Fitting a minibinder to a Sigma-70 family sigma factor

How does a small protein cover greasy side chains scattered among charged ones? Burying the former is favorable, but burying an unpaired charge is costly. That was the problem posed by a mostly helical site on a Sigma-70 family RNA polymerase sigma factor from Micrococcales.

The target sequence: MVHRVTAAEDRLQRLATDLAPQLLNYLVRRVDPVEDAADLLSETLLVMCRRTRALPSDDHEARLWAFGVARRVLATHRRGAARRAALVDRLRDDLQNAVDEPATGQEAMLLEAVGALDPLDQEIIRLIHWDGFSQVEVARILHRRPGTIRSRYARARETLKAQLHDRPKKTPAGR

The starting 76-residue minibinder: MKSDEILKELIKKIIKLAIEFMKSDDEADQEEKARQIRYGTKEFVKFFHQATKDPRKKQFEKFFNWVEDDDDDEDE

Folding the sequences together gives this model.
Amino acid sequence: MVHRVTAAEDRLQRLATDLAPQLLNYLVRRVDPVEDAADLLSETLLVMCRRTRALPSDDHEARLWAFGVARRVLATHRRGAARRAALVDRLRDDLQNAVDEPATGQEAMLLEAVGALDPLDQEIIRLIHWDGFSQVEVARILHRRPGTIRSRYARARETLKAQLHDRPKKTPAGR
Amino acid sequence: MKSDEILKELIKKIIKLAIEFMKSDDEADQEEKARQIRYGTKEFVKFFHQATKDPRKKQFEKFFNWVEDDDDDEDE
Repeated sequence: MVHRVTAAEDRLQRLATDLAPQLLNYLVRRVDPVEDAADLLSETLLVMCRRTRALPSDDHEARLWAFGVARRVLATHRRGAARRAALVDRLRDDLQNAVDEPATGQEAMLLEAVGALDPLDQEIIRLIHWDGFSQVEVARILHRRPGTIRSRYARARETLKAQLHDRPKKTPAGR
Repeated sequence: MKSDEILKELIKKIIKLAIEFMKSDDEADQEEKARQIRYGTKEFVKFFHQATKDPRKKQFEKFFNWVEDDDDDEDE
């Protein structure tokens, strides 16, 4: 008898293939060095294959489920590998790495303001602006109410804007 | 140019190996599959990193504009 890939396994393969870049991006922004992210991606994919029976039938739910797996794999890695100091995922560090040249005036102020945000607010910003999730999806990923995410996101933006703006400037891409 | 397709092909191979790993009842076969999965994932990351190192400045500019945008997306 020839063994066949089941429909669930075929679906898992398609899902993982579509999501692997996003899963990797999620992991690389939260660990250093890159080699740790590769190991975490491998583990994430293996856990997904091991738990194929838990894969939700709805594709949107399956995507959120896959990121839930990645979050758990990351949390376990942090507890086991780097206990001397809590690893802190900082949006400030990510923004610094995204800019090749020295930060200037308003850019430097933005980076500082981001670093001062509550860690939850930093993660909300990362999930939306770098990982591409909607606010509703972020609420699901973080196990928070959508209203809480919306509130925090809005206030974080106001905080950042207030620290950057020197008042009523229309900014037509000034430099 | 075909970097998205190359990345997809690498991941397809990794997932196929992972499924075969879960189905295997031979320890030596499992160890070989695990080795191939780890190797393939490191290759995926290396290629992904090369293919995607370009857009970080653009992501910062979009984020900066979102912070400064006078059109208020934060309607309550």

Every structure here, like every gain, loss and tie, was computed rather than measured.

The first design combined Phe48→Ile, Glu68→Pro and Glu74→Asp. On the binder's second helix, Phe48 had rested against target Pro21, Leu24 and Asn25, and Glu68 against target His165; Glu74, in the tail, had no steady partner. Predicted binding went down, so the starting design stayed. The variant could not be placed reliably, leaving the cause unknown.

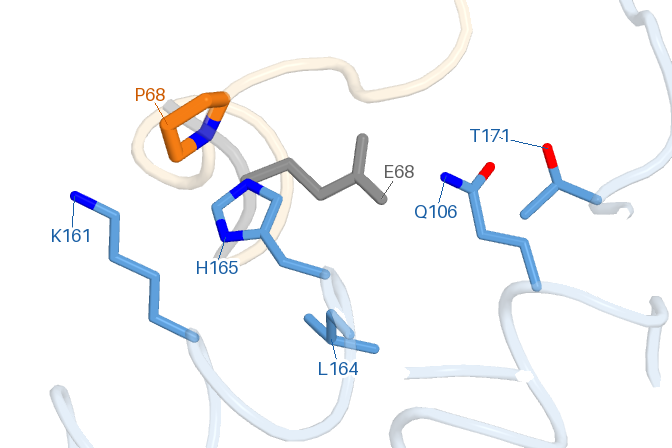
Glu68→Pro, with the old side chain gray, the new one orange, and target residues including Leu164 and His165 blue. Throughout, dashed lines are the polar contacts of just the one model drawn; only those that persist from model to model count as bonds in the text.

Next came Ile19→Gln and Phe21→Tyr on the first helix. Ile19 had touched target Glu9, while Phe21 grazed target Leu46. This binder was predicted to outperform the start and was kept. Gln19 hydrogen-bonded to the Glu9 backbone and Tyr21 settled against Leu46; either might have helped.

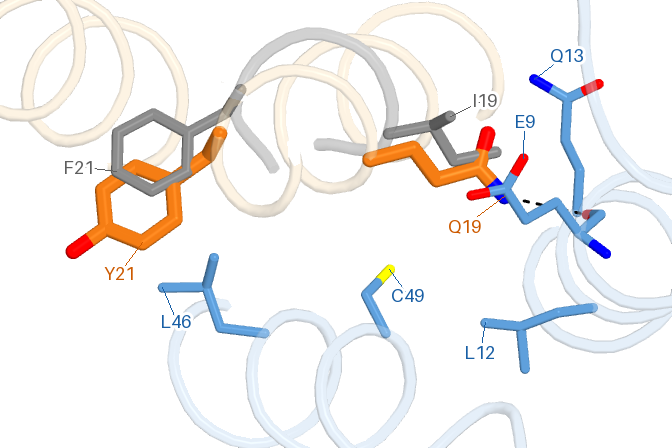
Ile19→Gln and Phe21→Tyr with target Glu9 and Leu46.

Ile11→Met, Tyr39→Asp and Lys42→Leu spanned both helices. Ile11 had met target Thr17 and Ala20, Tyr39 nothing consistently, and Lys42 only brushed target Ala38 and Asp39. Modelled engagement intensified, and the swaps were carried forward. Met11 additionally reached target Leu45, and Leu42 met target Leu87, Arg90 and Leu91, suggesting better burial of greasy surface.

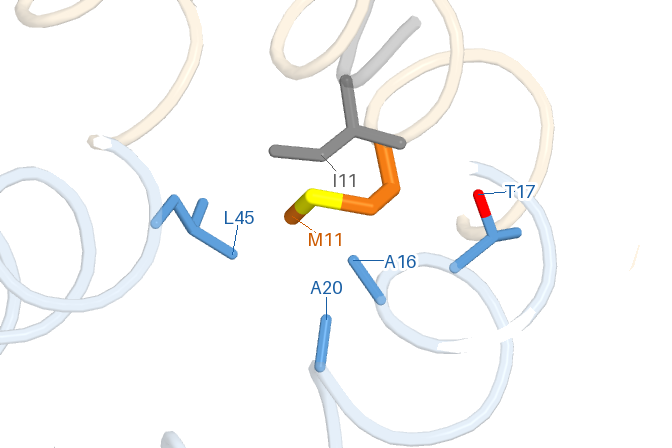
Ile11→Met with target Thr17, Ala20 and Leu45.

Thr41→Leu, Val45→Tyr and His49→Tyr altered the second helix. Thr41 had contacted target Ala38, Leu41 and Ser42; Val45, target Leu24, Ala38 and Leu91; His49, target Leu95. Against the best design so far, the variant lost heavily on predicted affinity. Binder Leu41 and Tyr45 both left target Ala38, and Tyr49 found no partner. Perhaps this stretch lacked room for bulk.

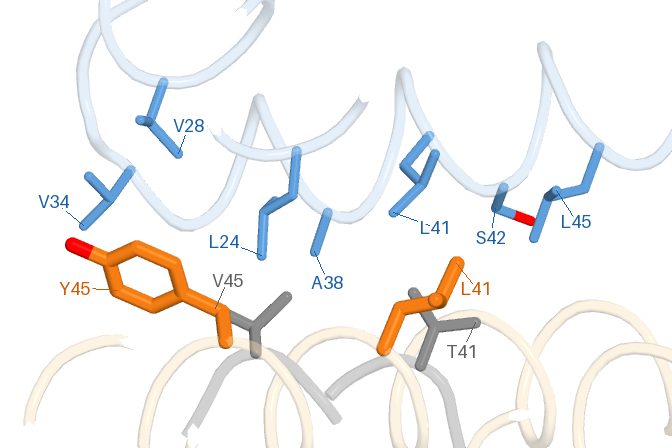
Thr41→Leu and Val45→Tyr with target Leu24, Ala38 and Ser42.

Before Lys8→Gln, Lys16→Val and Ile37→Tyr, Lys8 touched target Thr17, Lys16 skimmed target Gln13, and Ile37 skimmed target Ser42 and Leu46. The affinity estimate fell. Tyr37 bonded to the Ser42 backbone and leaned on Leu46, which binder Tyr21 let go, so the rings may have competed.

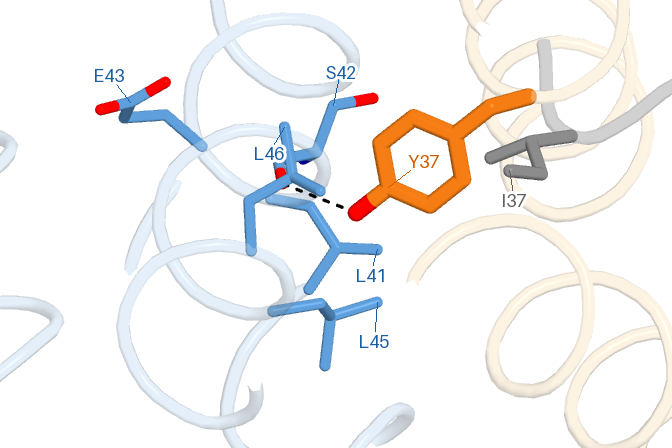
Ile37→Tyr with target Ser42 and Leu46.

Lys8→Asp, Gln19→Ser and Met22→Ile changed the first helix. Lys8 had met target Thr17, Gln19 the target Glu9 backbone, and Met22 target Leu46, Cys49 and Arg50. The swaps made for a far worse predicted binder. Asp8 and Ile22 kept those partners, but Ser19, probably too short, lost its hydrogen bond. Bonds to target Gln13 and Arg4 also vanished.

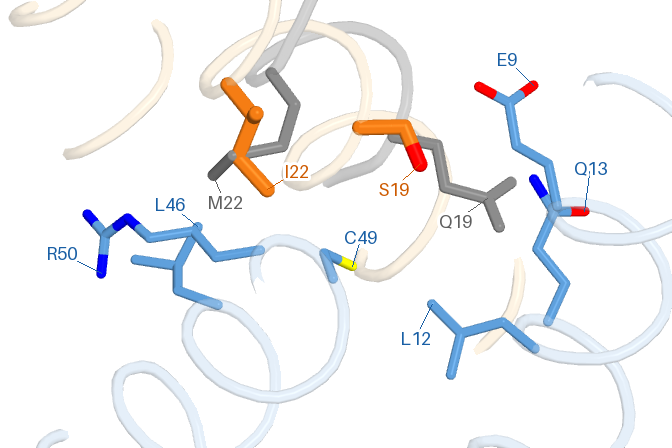
Met22→Ile and Gln19→Ser with target Glu9, Leu46 and Cys49.

Phe64→Ser, Glu68→Trp and Asp70→Trp lay where the second helix met the tail. Phe64 had covered target Gln106, Leu110 and Leu164; Glu68 grazed target Lys161, with which Asp70 formed a salt bridge. Computed binding stayed about level, and the swaps were dropped. Ser64 made little contact and Trp70 none, but Trp68 reached Leu164, possibly compensating.

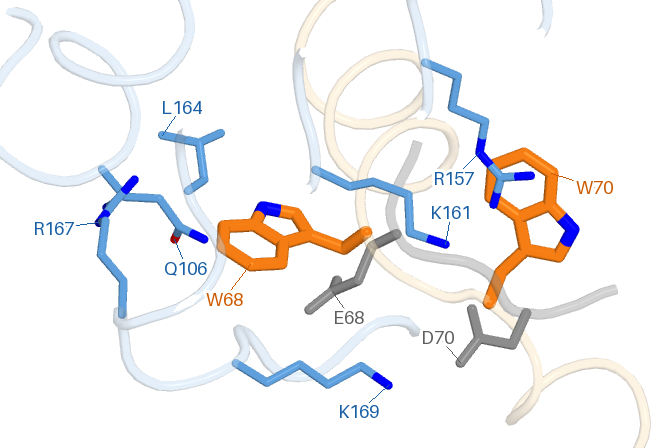
Glu68→Trp and Asp70→Trp with target Lys161 and Leu164.

Lys16→Asn and Asp70→Glu revisited the light touch on target Gln13 and the bridge to target Lys161. This binder was predicted to perform much like the best design so far, which stayed. Asn16 hydrogen-bonded to Gln13 without evident benefit, while Glu70 preserved both charge and bridge.

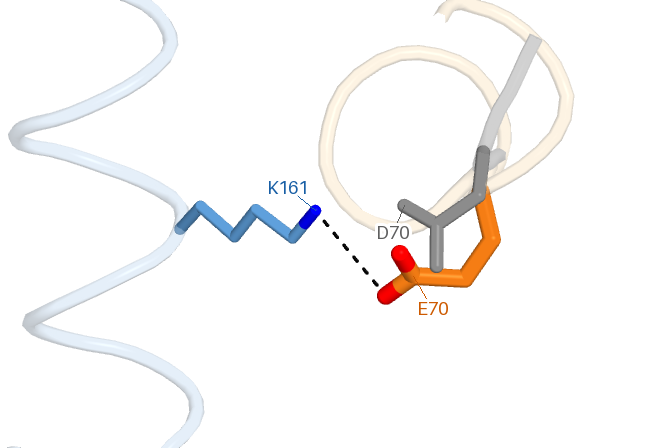
Asp70→Glu with target Lys161.

Ala18→Trp, Tyr21→Met and Met22→Tyr replaced a first-helix cluster covering target Leu46, Cys49 and Arg50. Modelled engagement waned sharply. Trp18 lay against target Ser42 and Leu46, Met21 lost contact, and Tyr22 retained only Arg50. The larger rings may have displaced the helix, since contacts further along it disappeared too.

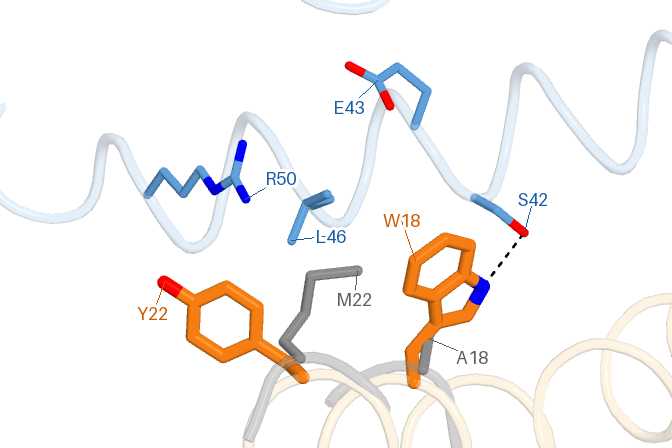
Met22→Tyr and Ala18→Trp with target Ser42, Leu46 and Arg50, the old binder overlaid on the new pose.

Then came Ile14→Met, Lys57→Tyr and Phe64→Leu. Ile14 and Lys57 had brushed target Leu45 and Glu101 respectively, while Phe64 covered target Gln106, Leu110 and Leu164. The variant lost badly on predicted affinity. Met14 remained peripheral, Tyr57 had no partner, and Leu64 gave up Leu164. These contacts did not explain so large a drop.

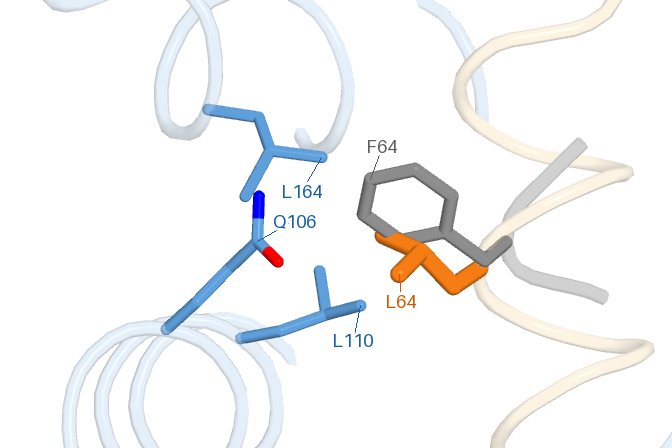
Phe64→Leu with target Gln106, Leu110 and Leu164.

Lys8→Met, Phe48→Leu and Phe63→Leu followed. Lys8 had touched target Thr17; Phe48, target Pro21, Leu24 and Asn25; Phe63, target Leu110, Val114, Ile125, His129, Trp130 and Leu160. Estimated affinity dropped steeply. Met8 kept its contact, but Leu48 lost Asn25, and Leu63 lost Val114, Ile125 and Leu160. Leucine probably underfilled the spaces the rings had occupied.

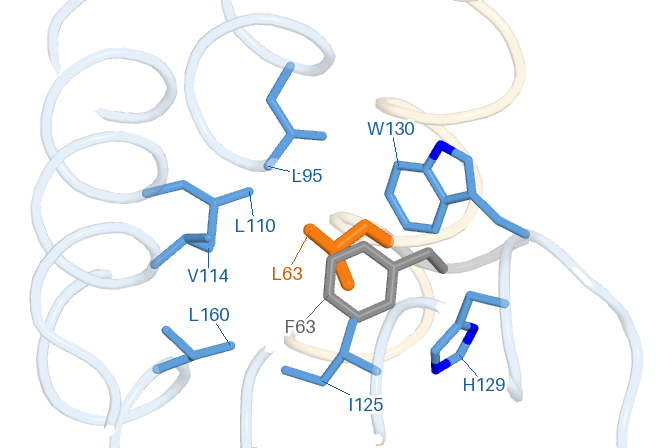
Phe63→Leu with target Val114, Ile125 and Leu160.

In His49→Leu, Lys53→Arg and Phe64→Lys, the histidine had touched target Leu95, Lys53 nothing steadily, and Phe64 the patch around target Leu110. The swaps made for a better predicted binder and were retained. Leu49 met target Val28, Arg53 stayed free, and Lys64 kept Leu110. The new hydrophobic pairing may have helped, though no swap was tested alone.

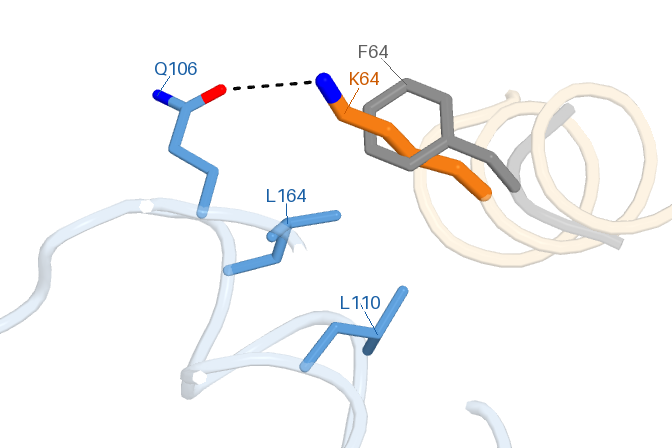
Phe64→Lys with target Gln106, Leu110 and Leu164.

Another design carried Lys12→Pro, Arg38→Tyr and Glu43→Ile. The Lys12 backbone had bonded to target Gln13, Arg38 grazed target Asp39, and Glu43 lacked a partner. Predicted binding went up, making this the best design so far. Pro12 kept the bond and added target Thr17. Tyr38 touched target Ala38, Asp39, Arg83 and Val88, bonding to the Arg83 backbone, while Ile43 met target Leu87. Tyrosine's ring and hydroxyl plausibly suited this mixed surface.

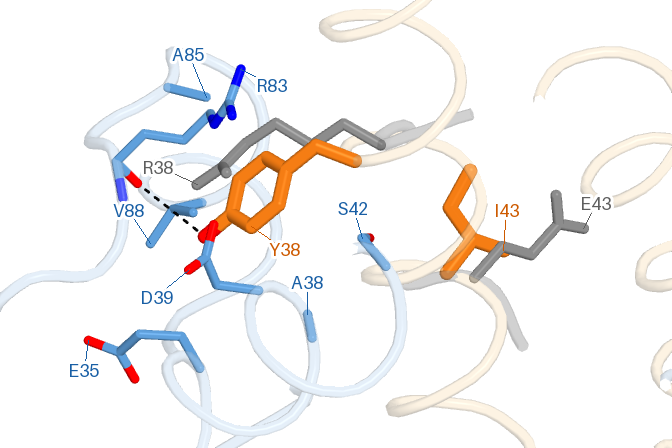
Arg38→Tyr and Glu43→Ile with target Asp39, Arg83 and Val88.

Pro12→Leu, Ile43→Val and Phe48→Leu changed residues facing target Gln13 and Thr17, target Leu87, and the target Leu24 patch, respectively. This binder was predicted to fall far short of the best design so far. Leu12 lost the hydrogen bond and Thr17, Val43 lost Leu87, and Leu48 again missed target Asn25. Any of these losses could have contributed.

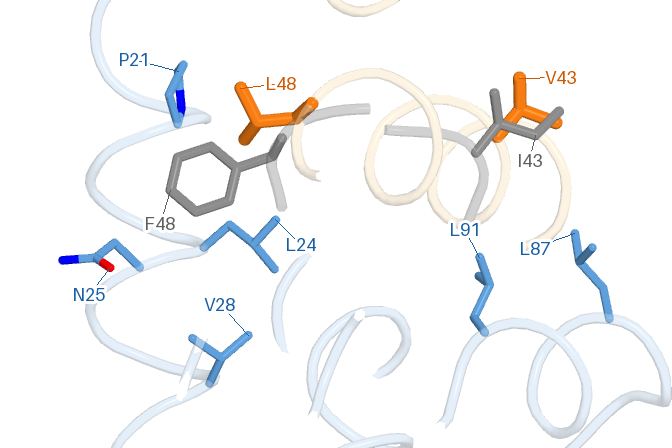
Phe48→Leu and Ile43→Val with target Leu24, Asn25 and Leu87.

Before Tyr38→Gln, Phe48→Gln and Arg53→Lys, the rings covered the patches around target Arg83 and Leu24, and Arg53 was unpartnered. Computed engagement weakened. Gln38 merely brushed target Ser42, and Gln48 missed target Asn25. Lys53 reached target Asn97 and Ala98, apparently too little to offset the missing rings.

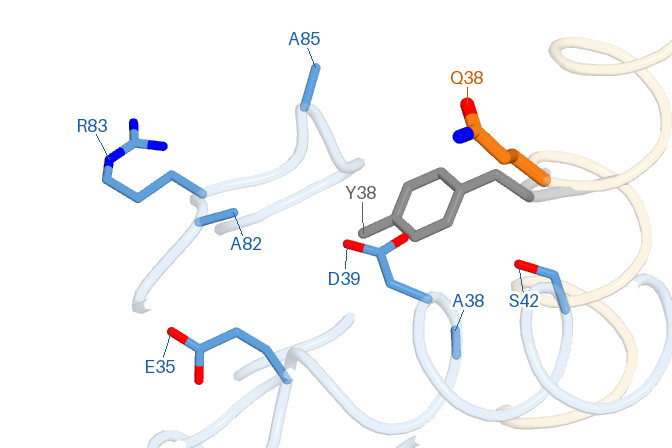
Tyr38→Gln with target Asp39, Ser42 and Arg83.

Ala34→Gln and Asp39→Phe sat early in the second helix, where Ala34 had grazed target Arg83 and binder Asp39 touched target Leu87. The variant lost on predicted affinity. Gln34 found no partner, Phe39 only skimmed target Ala86 and Val88, and binder Ile43 lost Leu87. Added bulk may have disturbed the local fit.

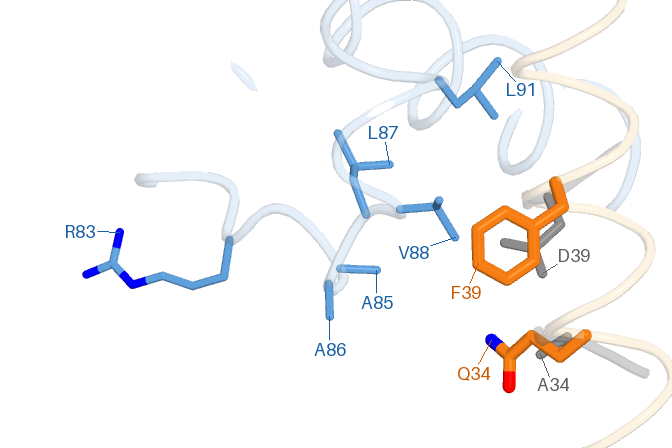
Asp39→Phe and Ala34→Gln with target Arg83, Leu87 and Val88.

The best design overall carried Ile11→Met, Lys12→Pro, Ile19→Gln, Phe21→Tyr, Arg38→Tyr, Tyr39→Asp, Lys42→Leu, Glu43→Ile, His49→Leu, Lys53→Arg and Phe64→Lys. It was predicted to bind far better than the start, with a confidently modelled interface.

Its sequence: MKSDEILKELMPKIIKLAQEYMKSDDEADQEEKARQIYDGTLIFVKFFLQATRDPRKKQFEKFKNWVEDDDDDEDE

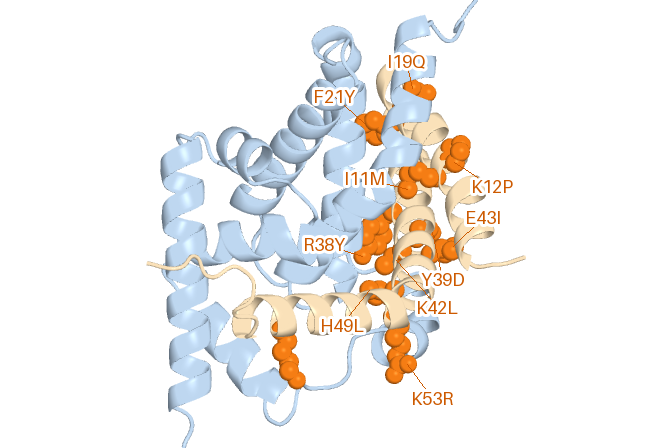
The final complex, with the target pale blue, the binder pale orange, and side chains differing from the start as orange spheres.

Because swaps came in groups, lessons about single positions remained inferences. On the binder's first helix, the predictions favored hydrophobic Met11, Ile15 and Met22, alongside Tyr21 and a Gln19 long enough to reach the target backbone. On the second, they favored Tyr38, greasy Leu42 and Ile43, compact residues at 41 and 45, and phenylalanines at 48 and 63. Binder Phe44, Phe60 and Trp66 made broad contacts but went untested, and the acidic tail paired with target Arg157 and Lys161. Binder position 64 did not need a ring. The predictions argued against designs that removed the rings at binder positions 38, 48 or 63, or crowded large ones into 18, 22, 37, 39 or 45.